# An antibody Fv against Hcp, mutation by mutation

Target, Hcp, the tube protein of the bacterial type VI secretion system: MAVDMFLQIEGIAGDSTDSKHAKWIEILSYTHSIVQSSGGAASAQGTHAGGRADFSDFSLVKRLDSSSPTLIKFVCDAKPIPTITFELCRAMGEKTCFMKYILVDSIISSYRPSGHSQGEDMVPLEELSFRFGDIKFEYTPTDPRSGGKSGPAIKSGWSTIENKPL

Starting Fv, heavy and light variable domains: VH: EVQLVQSGAEVKKPGESLKISCKGSGYTDTDFTIAWVRQMPGKGLEWMGMIYTASDVTRYSPSFQGQVTISADKSITTAYLQWSSLKASDTAMYYCARMGDGRIFTFDYWGQGTLVTVSS VL: DIVMTQTPLSSPVTLGQPASISCRSSQSLDGNFITYYISWLQQRPGQPPRLLIYKISNRYSGVPDRFSGSGAGTDFTLKISRVEAEDVGVYYCMQYNYDSLTFGGGTKVEIK

Predicted structure:
Amino acid sequence: MAVDMFLQIEGIAGDSTDSKHAKWIEILSYTHSIVQSSGGAASAQGTHAGGRADFSDFSLVKRLDSSSPTLIKFVCDAKPIPTITFELCRAMGEKTCFMKYILVDSIISSYRPSGHSQGEDMVPLEELSFRFGDIKFEYTPTDPRSGGKSGPAIKSGWSTIENKPL
Amino acid sequence: EVQLVQSGAEVKKPGESLKISCKGSGYTDTDFTIAWVRQMPGKGLEWMGMIYTASDVTRYSPSFQGQVTISADKSITTAYLQWSSLKASDTAMYYCARMGDGRIFTFDYWGQGTLVTVSS
Amino acid sequence: DIVMTQTPLSSPVTLGQPASISCRSSQSLDGNFITYYISWLQQRPGQPPRLLIYKISNRYSGVPDRFSGSGAGTDFTLKISRVEAEDVGVYYCMQYNYDSLTFGGGTKVEIK
């Protein structure tokens, strides 16, 4: 099942020519983690107080593109960014965006370009990570064969600053 | 201290072109985000569009898409609003506003306004 | 498109008395999972707008503590606890949402 990934950072343009994501940043891979910390013996199960979720920075891999010089400046300035949107979309069929991450009140926490002087693929890869205040998730069920929507969107979110649901 | 100084009042005839400016000073960052806002006589505020100079990304309100051009010159910290052919209905006060630094995430600095009068 | 509806259109107020201005959005701003930044502007007669309140309830630098903002969902309120002569003008709610701004229609505050 092929997946296209697109990133929008408010006020920054990339090179995407996708019809729904014009000038977004094309993404090759991503990772993040959410771990329930050991704070408080009682978990949130049964509404006990005390647990704290630990969120890693949201990390991505992209090709060098038109966004790269601005990303460097924003890392150096620790510039606050109101909204970052990351979408996972089916590459075929109806091309539904089945997963959406929205990062609110964020900074670019790292930018790691790399490259080689030889080889057939000469466009450098870059690693980029975000530290966010809030994270929102939206999953849209799809038929894996057609890529079309198969149900209503399911949403949740968390404030890392306030340590509570959105 | 951040300041936005707009170009002076304009009196024009229908069909003429016009370019008005919004010059900023006191910025801590050489990149800026500027919105343009129209206020017709006796009316409220209307967003026209905005520009992010870090990447030259421009966005327009649907009501103003194709009606005006927004641009900027980073070297002199200036944003522009431009008409190719003015109409009498373009008579209004025009404000520029800058998105604030830090975590305010809204437009906290406003220019003094430019009165544009279009009459035959 | 989000429409911001302000009430009242006009608010004549006796000096020293409170004023309350409402702003209602056409959609729940929390329920759409889009980030919205709700602000309040003051426009004194003959002057440009100035920011009073940002992020629903935070007073901007230099704004007197008689101004307060509150709200959630579709309903937002600006309150002036004791109106002073300098508070005459038109007040606008404003939402900033991902490349766009929307203003309320404005509320004129005047001394009666």

Residues were numbered sequentially along each chain, not by an antibody scheme. Binder positions are labelled heavy or light, and unlabelled residues belong to Hcp. All structures and changes in binding were computed, and none was checked by experiment.

The site spanned loops, strands and a helix of Hcp. In the starting model, CDR-H1 lay by helix residues K73 and D77, while CDR-H2 reached from T70 and F74 to the E10–A13 loop. CDR-H3 covered P80–P82 and D105. The light chain met Q8, E10, P82 and K136.

Each step was made from, and compared with, the reference, meaning the best design up to that point.

## 1. Light Y37F

Light Y37, in CDR-L1, rested against P82 and hydrogen-bonded to its backbone. The Y37F binder was predicted to bind more strongly than the starting reference.

Phenylalanine gave up the hydrogen bond, kept P82 and added V104. This proline and valine patch probably suited a wholly nonpolar ring, with no hydroxyl to strip of water. The mutation was carried forward.

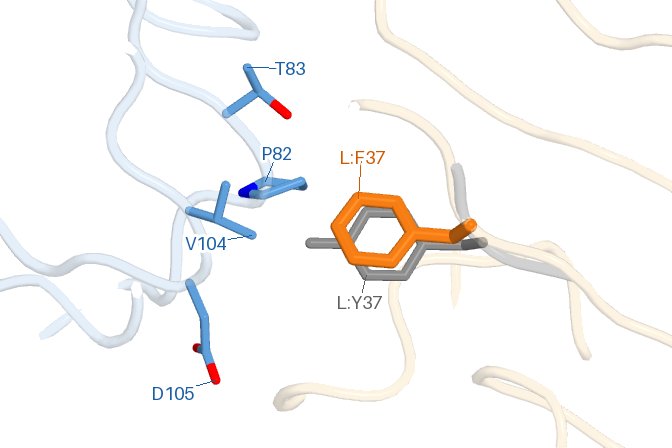
Light Y37F beside P82 and V104, with the old side chain gray, the new one orange and Hcp residues blue. These views use one predicted model apiece and draw its polar contacts as dashes; the text counts only contacts that most of the models share.

## 2. Heavy D29Y

Heavy D29, in CDR-H1, sat close to the like charge of D77. In the D29Y variant, predicted recognition of Hcp was poorer than in the reference.

The tyrosine found no lasting partner. Polar contacts appeared elsewhere, including a salt bridge from heavy R59 to E10, but heavy A54 lost its packing against F74, as did light Y96 against E10. Those losses may have outweighed any relief of repulsion. The aspartate stayed.

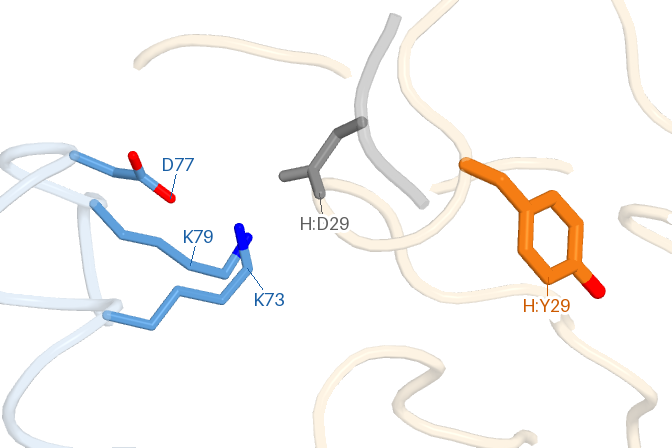
Heavy D29Y with K73, D77 and K79.

## 3. Light Y98V

Light Y98, in CDR-L3, lay against Q8 and E10. With Y98V, the modelled complex seemed more tightly bound.

Valine kept only E10, but CDR-L1 engaged more fully. Light F33 exchanged S156 for I102, and light T35 gained contact with V104 and a hydrogen bond to K136. The smaller side chain may have let that neighboring loop settle onto the Hcp strands. This became the reference.

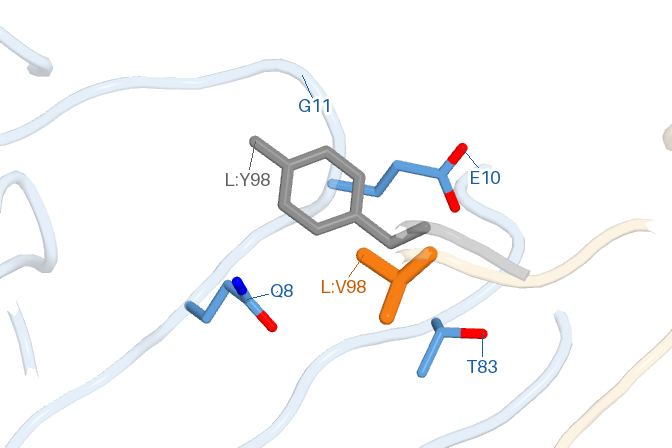
Light Y98V with Q8, E10, G11 and T83.

## 4. Heavy R103L

Heavy R103, in CDR-H3, touched P80 and formed a salt bridge with D105. Set against the reference, the R103L variant was computed to bind far more weakly.

Leucine retained P80 but lost D105. Nonpolar contact apparently could not replace the charge pairing, and the arginine was kept.

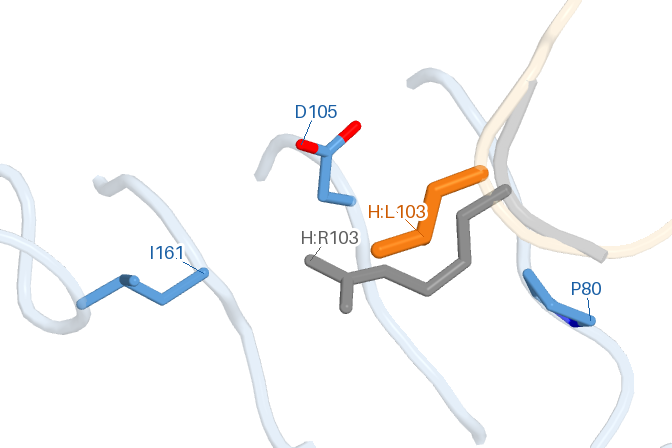
Heavy R103L with P80, D105 and I161.

## 5. Light Y96N

Light Y96, in CDR-L3, hydrogen-bonded to E10 and leaned on both E10 and P82. When Y96N was examined, predicted binding was diminished.

Asparagine made no persistent contact with Hcp. Although polar, it was probably too short to reach E10. The reference was unchanged.

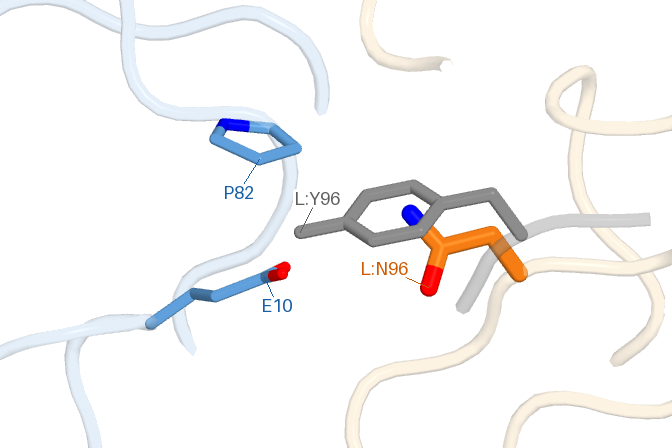
Light Y96N with E10 and P82.

## 6. Light Y96R

The same tyrosine, touching E10 and P82, was next replaced by arginine. In simulations of the complex, Y96R bound about as favorably as the reference.

Arginine formed a salt bridge with E10 but did not touch P82. Light T35 also lost its bond to K136, and light F37 its contact with V104. The new charge pair may have roughly offset these losses. The mutation was not adopted.

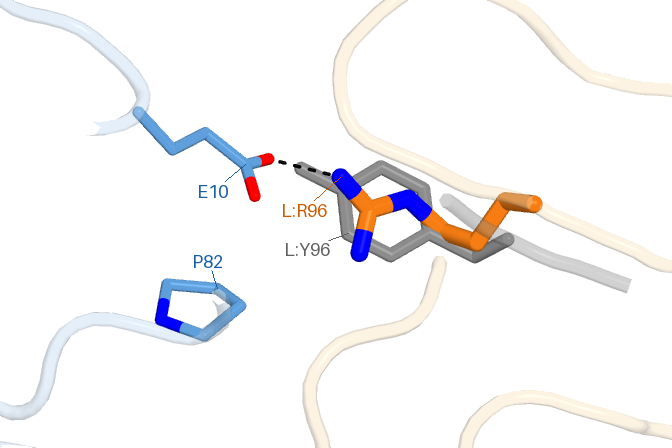
Light Y96R with E10 and P82.

## 7. Heavy F105V

Heavy F105, in CDR-H3, covered P80, I81, P82 and D105. On evaluation, the F105V binder was predicted to bind far more weakly than the reference.

The variant could not be placed reliably on Hcp, so its contacts were unknown. A short, branched side chain presumably could not span the surface that the ring had covered. It was dropped.

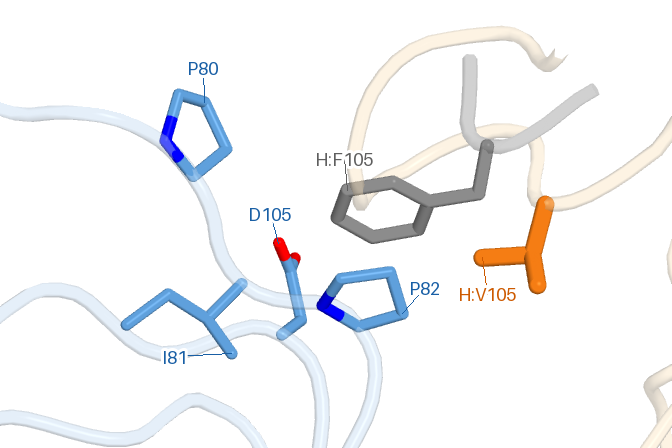
Heavy F105V with P80, I81, P82 and D105.

## 8. Light F33W

Light F33, in CDR-L1, lay across strand residues I102, K136, F137, E138 and K155. In the F33W variant, computed recognition of Hcp was about equal to that of the reference.

Tryptophan kept both lysines and reached S156, leaving I102, F137 and E138. Either ring could plausibly rest on the lysines' hydrocarbon stems, with no clear benefit from extra size. Phenylalanine remained.

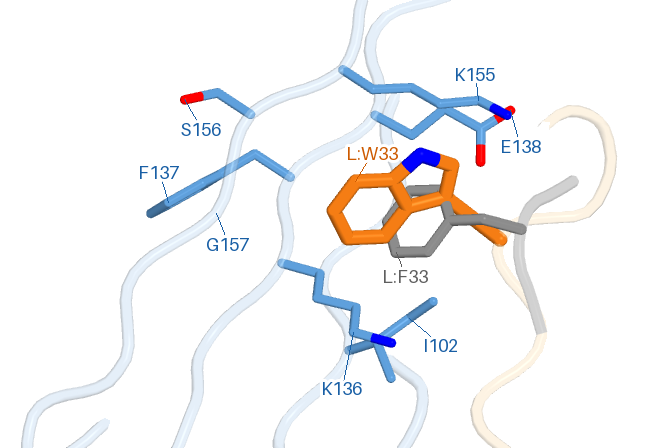
Light F33W with I102, K136, E138, K155 and S156.

## 9. Light G31D + light T35Q

In CDR-L1, light G31 grazed K155, while light T35 touched V104 and hydrogen-bonded to K136. With G31D + T35Q, the predicted complex seemed more tightly bound.

Glutamine preserved the threonine's contacts and extended to T83, and light F33 picked up K100. The aspartate still only brushed K155. Glutamine's reach or a loose attraction between aspartate and lysine could have helped, but neither mutation was tested alone. Both were carried forward.

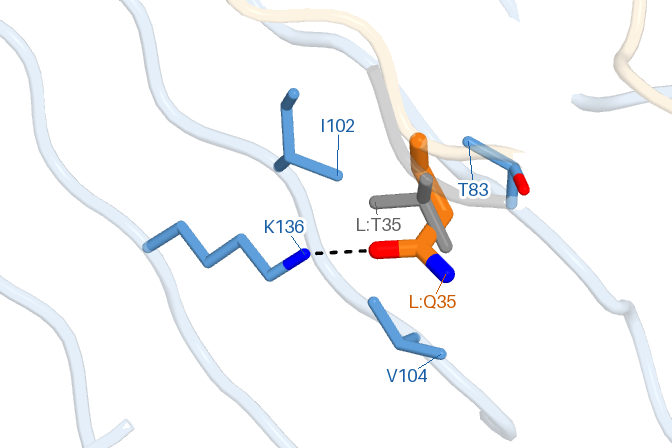
Light T35Q with T83, I102, V104 and K136.

## 10. Light Y96G

In the new reference, light Y96 still packed against E10 and hydrogen-bonded to it. Compared with that design, Y96G was predicted to bind much more weakly.

No dependable bound structure emerged. Taken with asparagine and arginine, glycine suggested that this position needed a side chain long enough to engage E10. It may also have loosened CDR-L3. The tyrosine stayed.

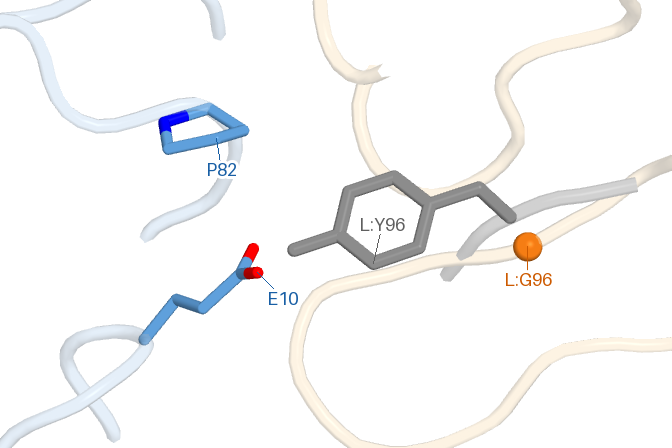
Light Y96G laid onto the reference pose, with E10 and P82.

## 11. Heavy F105H

Heavy F105 still spanned P80–P82 and D105 when F105H was examined. Computed binding was diminished by the mutation.

Histidine held P82 and hydrogen-bonded to D105, but lost P80 and I81. New salt bridges, from heavy R59 to E10 and light K55 to D105, apparently did not compensate. The penalty was milder than for valine, consistent with a need for both ring shape and nonpolar surface. The reference stood.

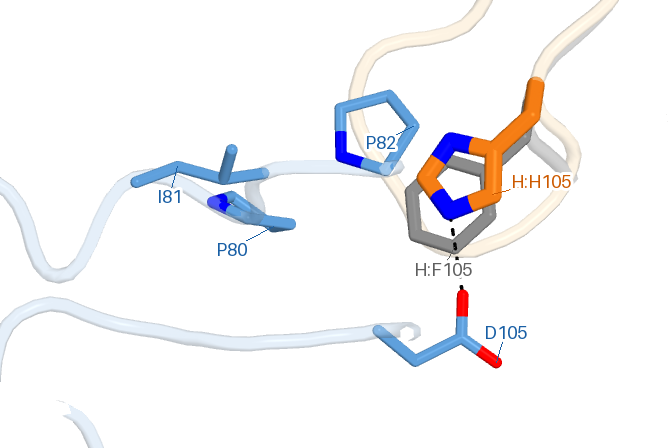
Heavy F105H with P80, I81, P82 and D105.

## 12. Light F37L

Light F37 rested on P82 and V104. In simulations, the F37L variant bound far less favorably than the reference.

Leucine scarcely reached P82, the Fv shifted on Hcp, and light F33 lost K100 and F137. Since both tyrosine and phenylalanine had packed against P82, an aromatic ring probably helped seat the light chain in a way that hydrophobicity alone could not. Phenylalanine was retained.

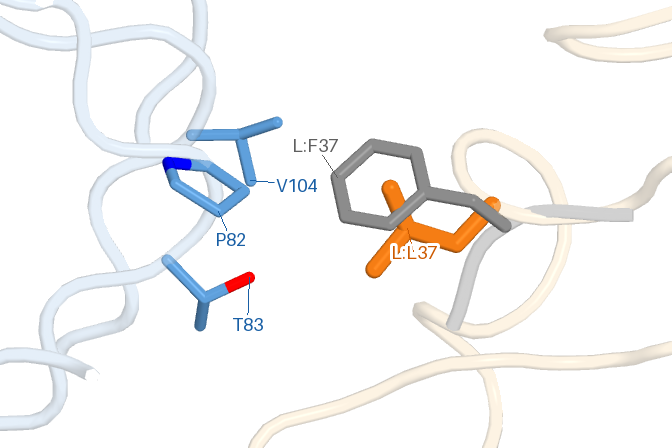
Light F37L with P82, T83 and V104.

## 13. Heavy Y52E + heavy V57I

In CDR-H2, heavy Y52 hydrogen-bonded to E10 and covered E10 and G11, while heavy V57 lay along G11–A13. The Y52E + V57I binder was predicted to bind far more weakly than the reference.

Glutamate put a negative charge beside E10, and isoleucine touched only A13. Heavy S55 traded its G11 bond and T70 contact for packing against I12 and A13. Repulsion in place of a bonded ring was a plausible cause, although the two mutations were not separated. Neither was kept.

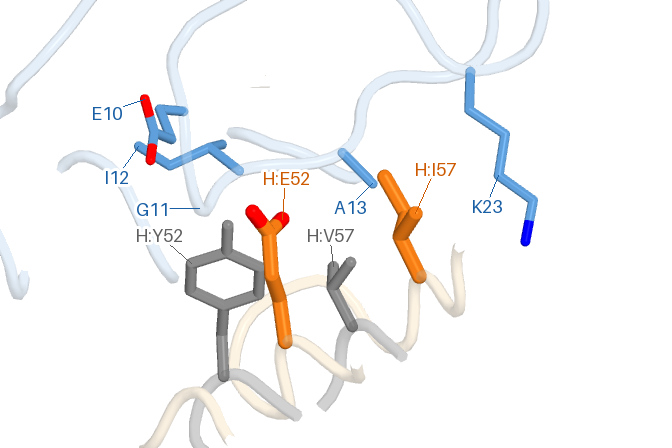
Heavy Y52E + heavy V57I with E10, G11, I12 and A13.

## 14. Heavy S55R + light I34W

Heavy S55, in CDR-H2, hydrogen-bonded to the G11 backbone and touched T70. Light I34, in CDR-L1, made only glancing contact with I102. In the S55R + I34W variant, predicted recognition was far poorer than in the reference.

The model gave no trustworthy placement, so contacts could not explain the result. Both mutations added bulk, and either might have disturbed the fit. The pair was set aside.

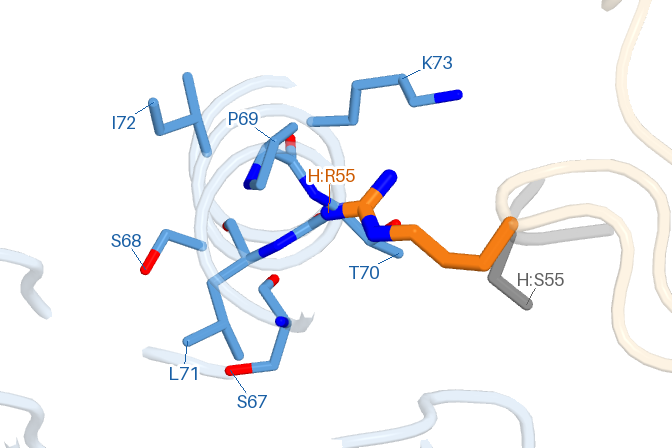
Heavy S55R laid onto the reference pose, with Hcp residues S67 through K73.

## 15. Heavy D31P

Heavy D31, in CDR-H1, had paired with K73 at the start but now sat near the like-charged D77. With D31P, the modelled complex seemed more loosely bound.

Proline only skimmed D77 and K79, and heavy D29 was no longer close to D77. Less repulsion would not explain the loss, but proline may have distorted the loop backbone. The aspartate was kept.

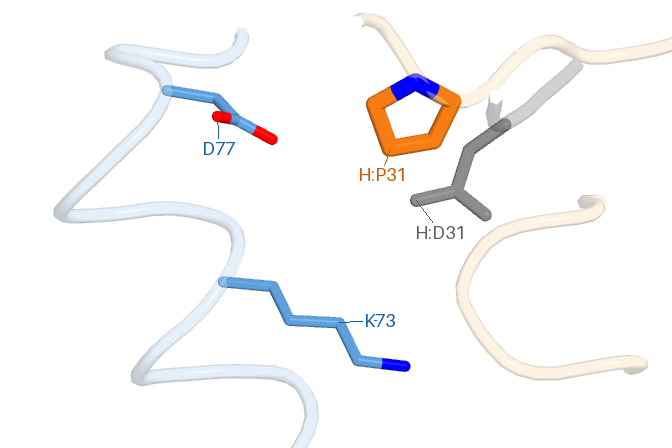
Heavy D31P with K73 and D77.

## 16. Heavy S55R

Heavy S55, bonded to the G11 backbone and touching T70, was changed to arginine on its own. Against the reference, S55R was computed to bind far more weakly.

Again no reliable bound arrangement was found. Arginine was probably too large for the space between G11 and T70. It was sufficient to produce a loss like that in step 14, leaving the effect of light I34W unknown. The serine stayed.

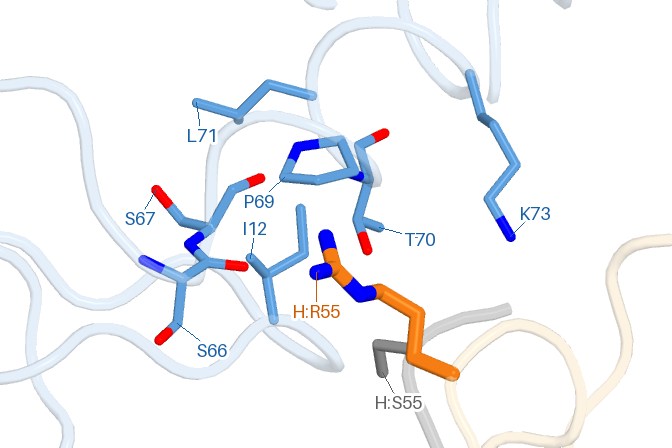
Heavy S55R laid onto the reference pose, with I12, P69, T70 and K73.

## The final design

The best design was that of step 9, carrying light G31D + T35Q + Y37F + Y98V with an unchanged heavy chain. It was predicted to bind far better than the start, and its interface was modelled with confidence.

Final sequence: VH: EVQLVQSGAEVKKPGESLKISCKGSGYTDTDFTIAWVRQMPGKGLEWMGMIYTASDVTRYSPSFQGQVTISADKSITTAYLQWSSLKASDTAMYYCARMGDGRIFTFDYWGQGTLVTVSS VL: DIVMTQTPLSSPVTLGQPASISCRSSQSLDDNFIQYFISWLQQRPGQPPRLLIYKISNRYSGVPDRFSGSGAGTDFTLKISRVEAEDVGVYYCMQYNVDSLTFGGGTKVEIK

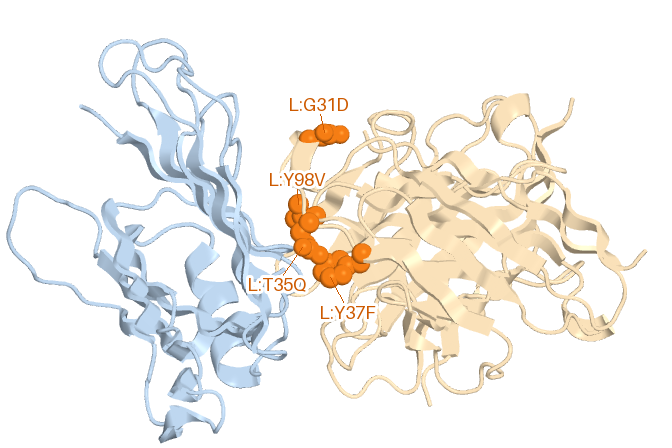
The whole final complex, with Hcp pale blue, the Fv pale orange and the side chains that differ from the start as orange spheres.

## What Hcp wanted from a binder

The predictions favored nonpolar aromatic rings around P82, with phenylalanine at both heavy 105 and light 37, and an arginine at heavy 103 to pair with D105. For E10, they favored a long hydrogen-bond donor at light 96, either tyrosine or arginine. Heavy Y52 also bonded to E10 in the best model, while the small heavy S55 held the G11 backbone.

Elsewhere on the light chain, valine was preferred to tyrosine at 98, and phenylalanine and tryptophan served about equally at 33. Light D31 and Q35 were favored as a pair, near K155 and K136.

The predictions argued against aliphatic replacements at heavy 103, heavy 105 or light 37, histidine at heavy 105, short residues at light 96 and arginine at heavy 55. An acid at heavy 52 was suspect, though tested only in combination. Tyrosine at heavy 29 and proline at heavy 31 were also disfavored, so removing a like charge near D77 was not by itself enough to improve predicted binding.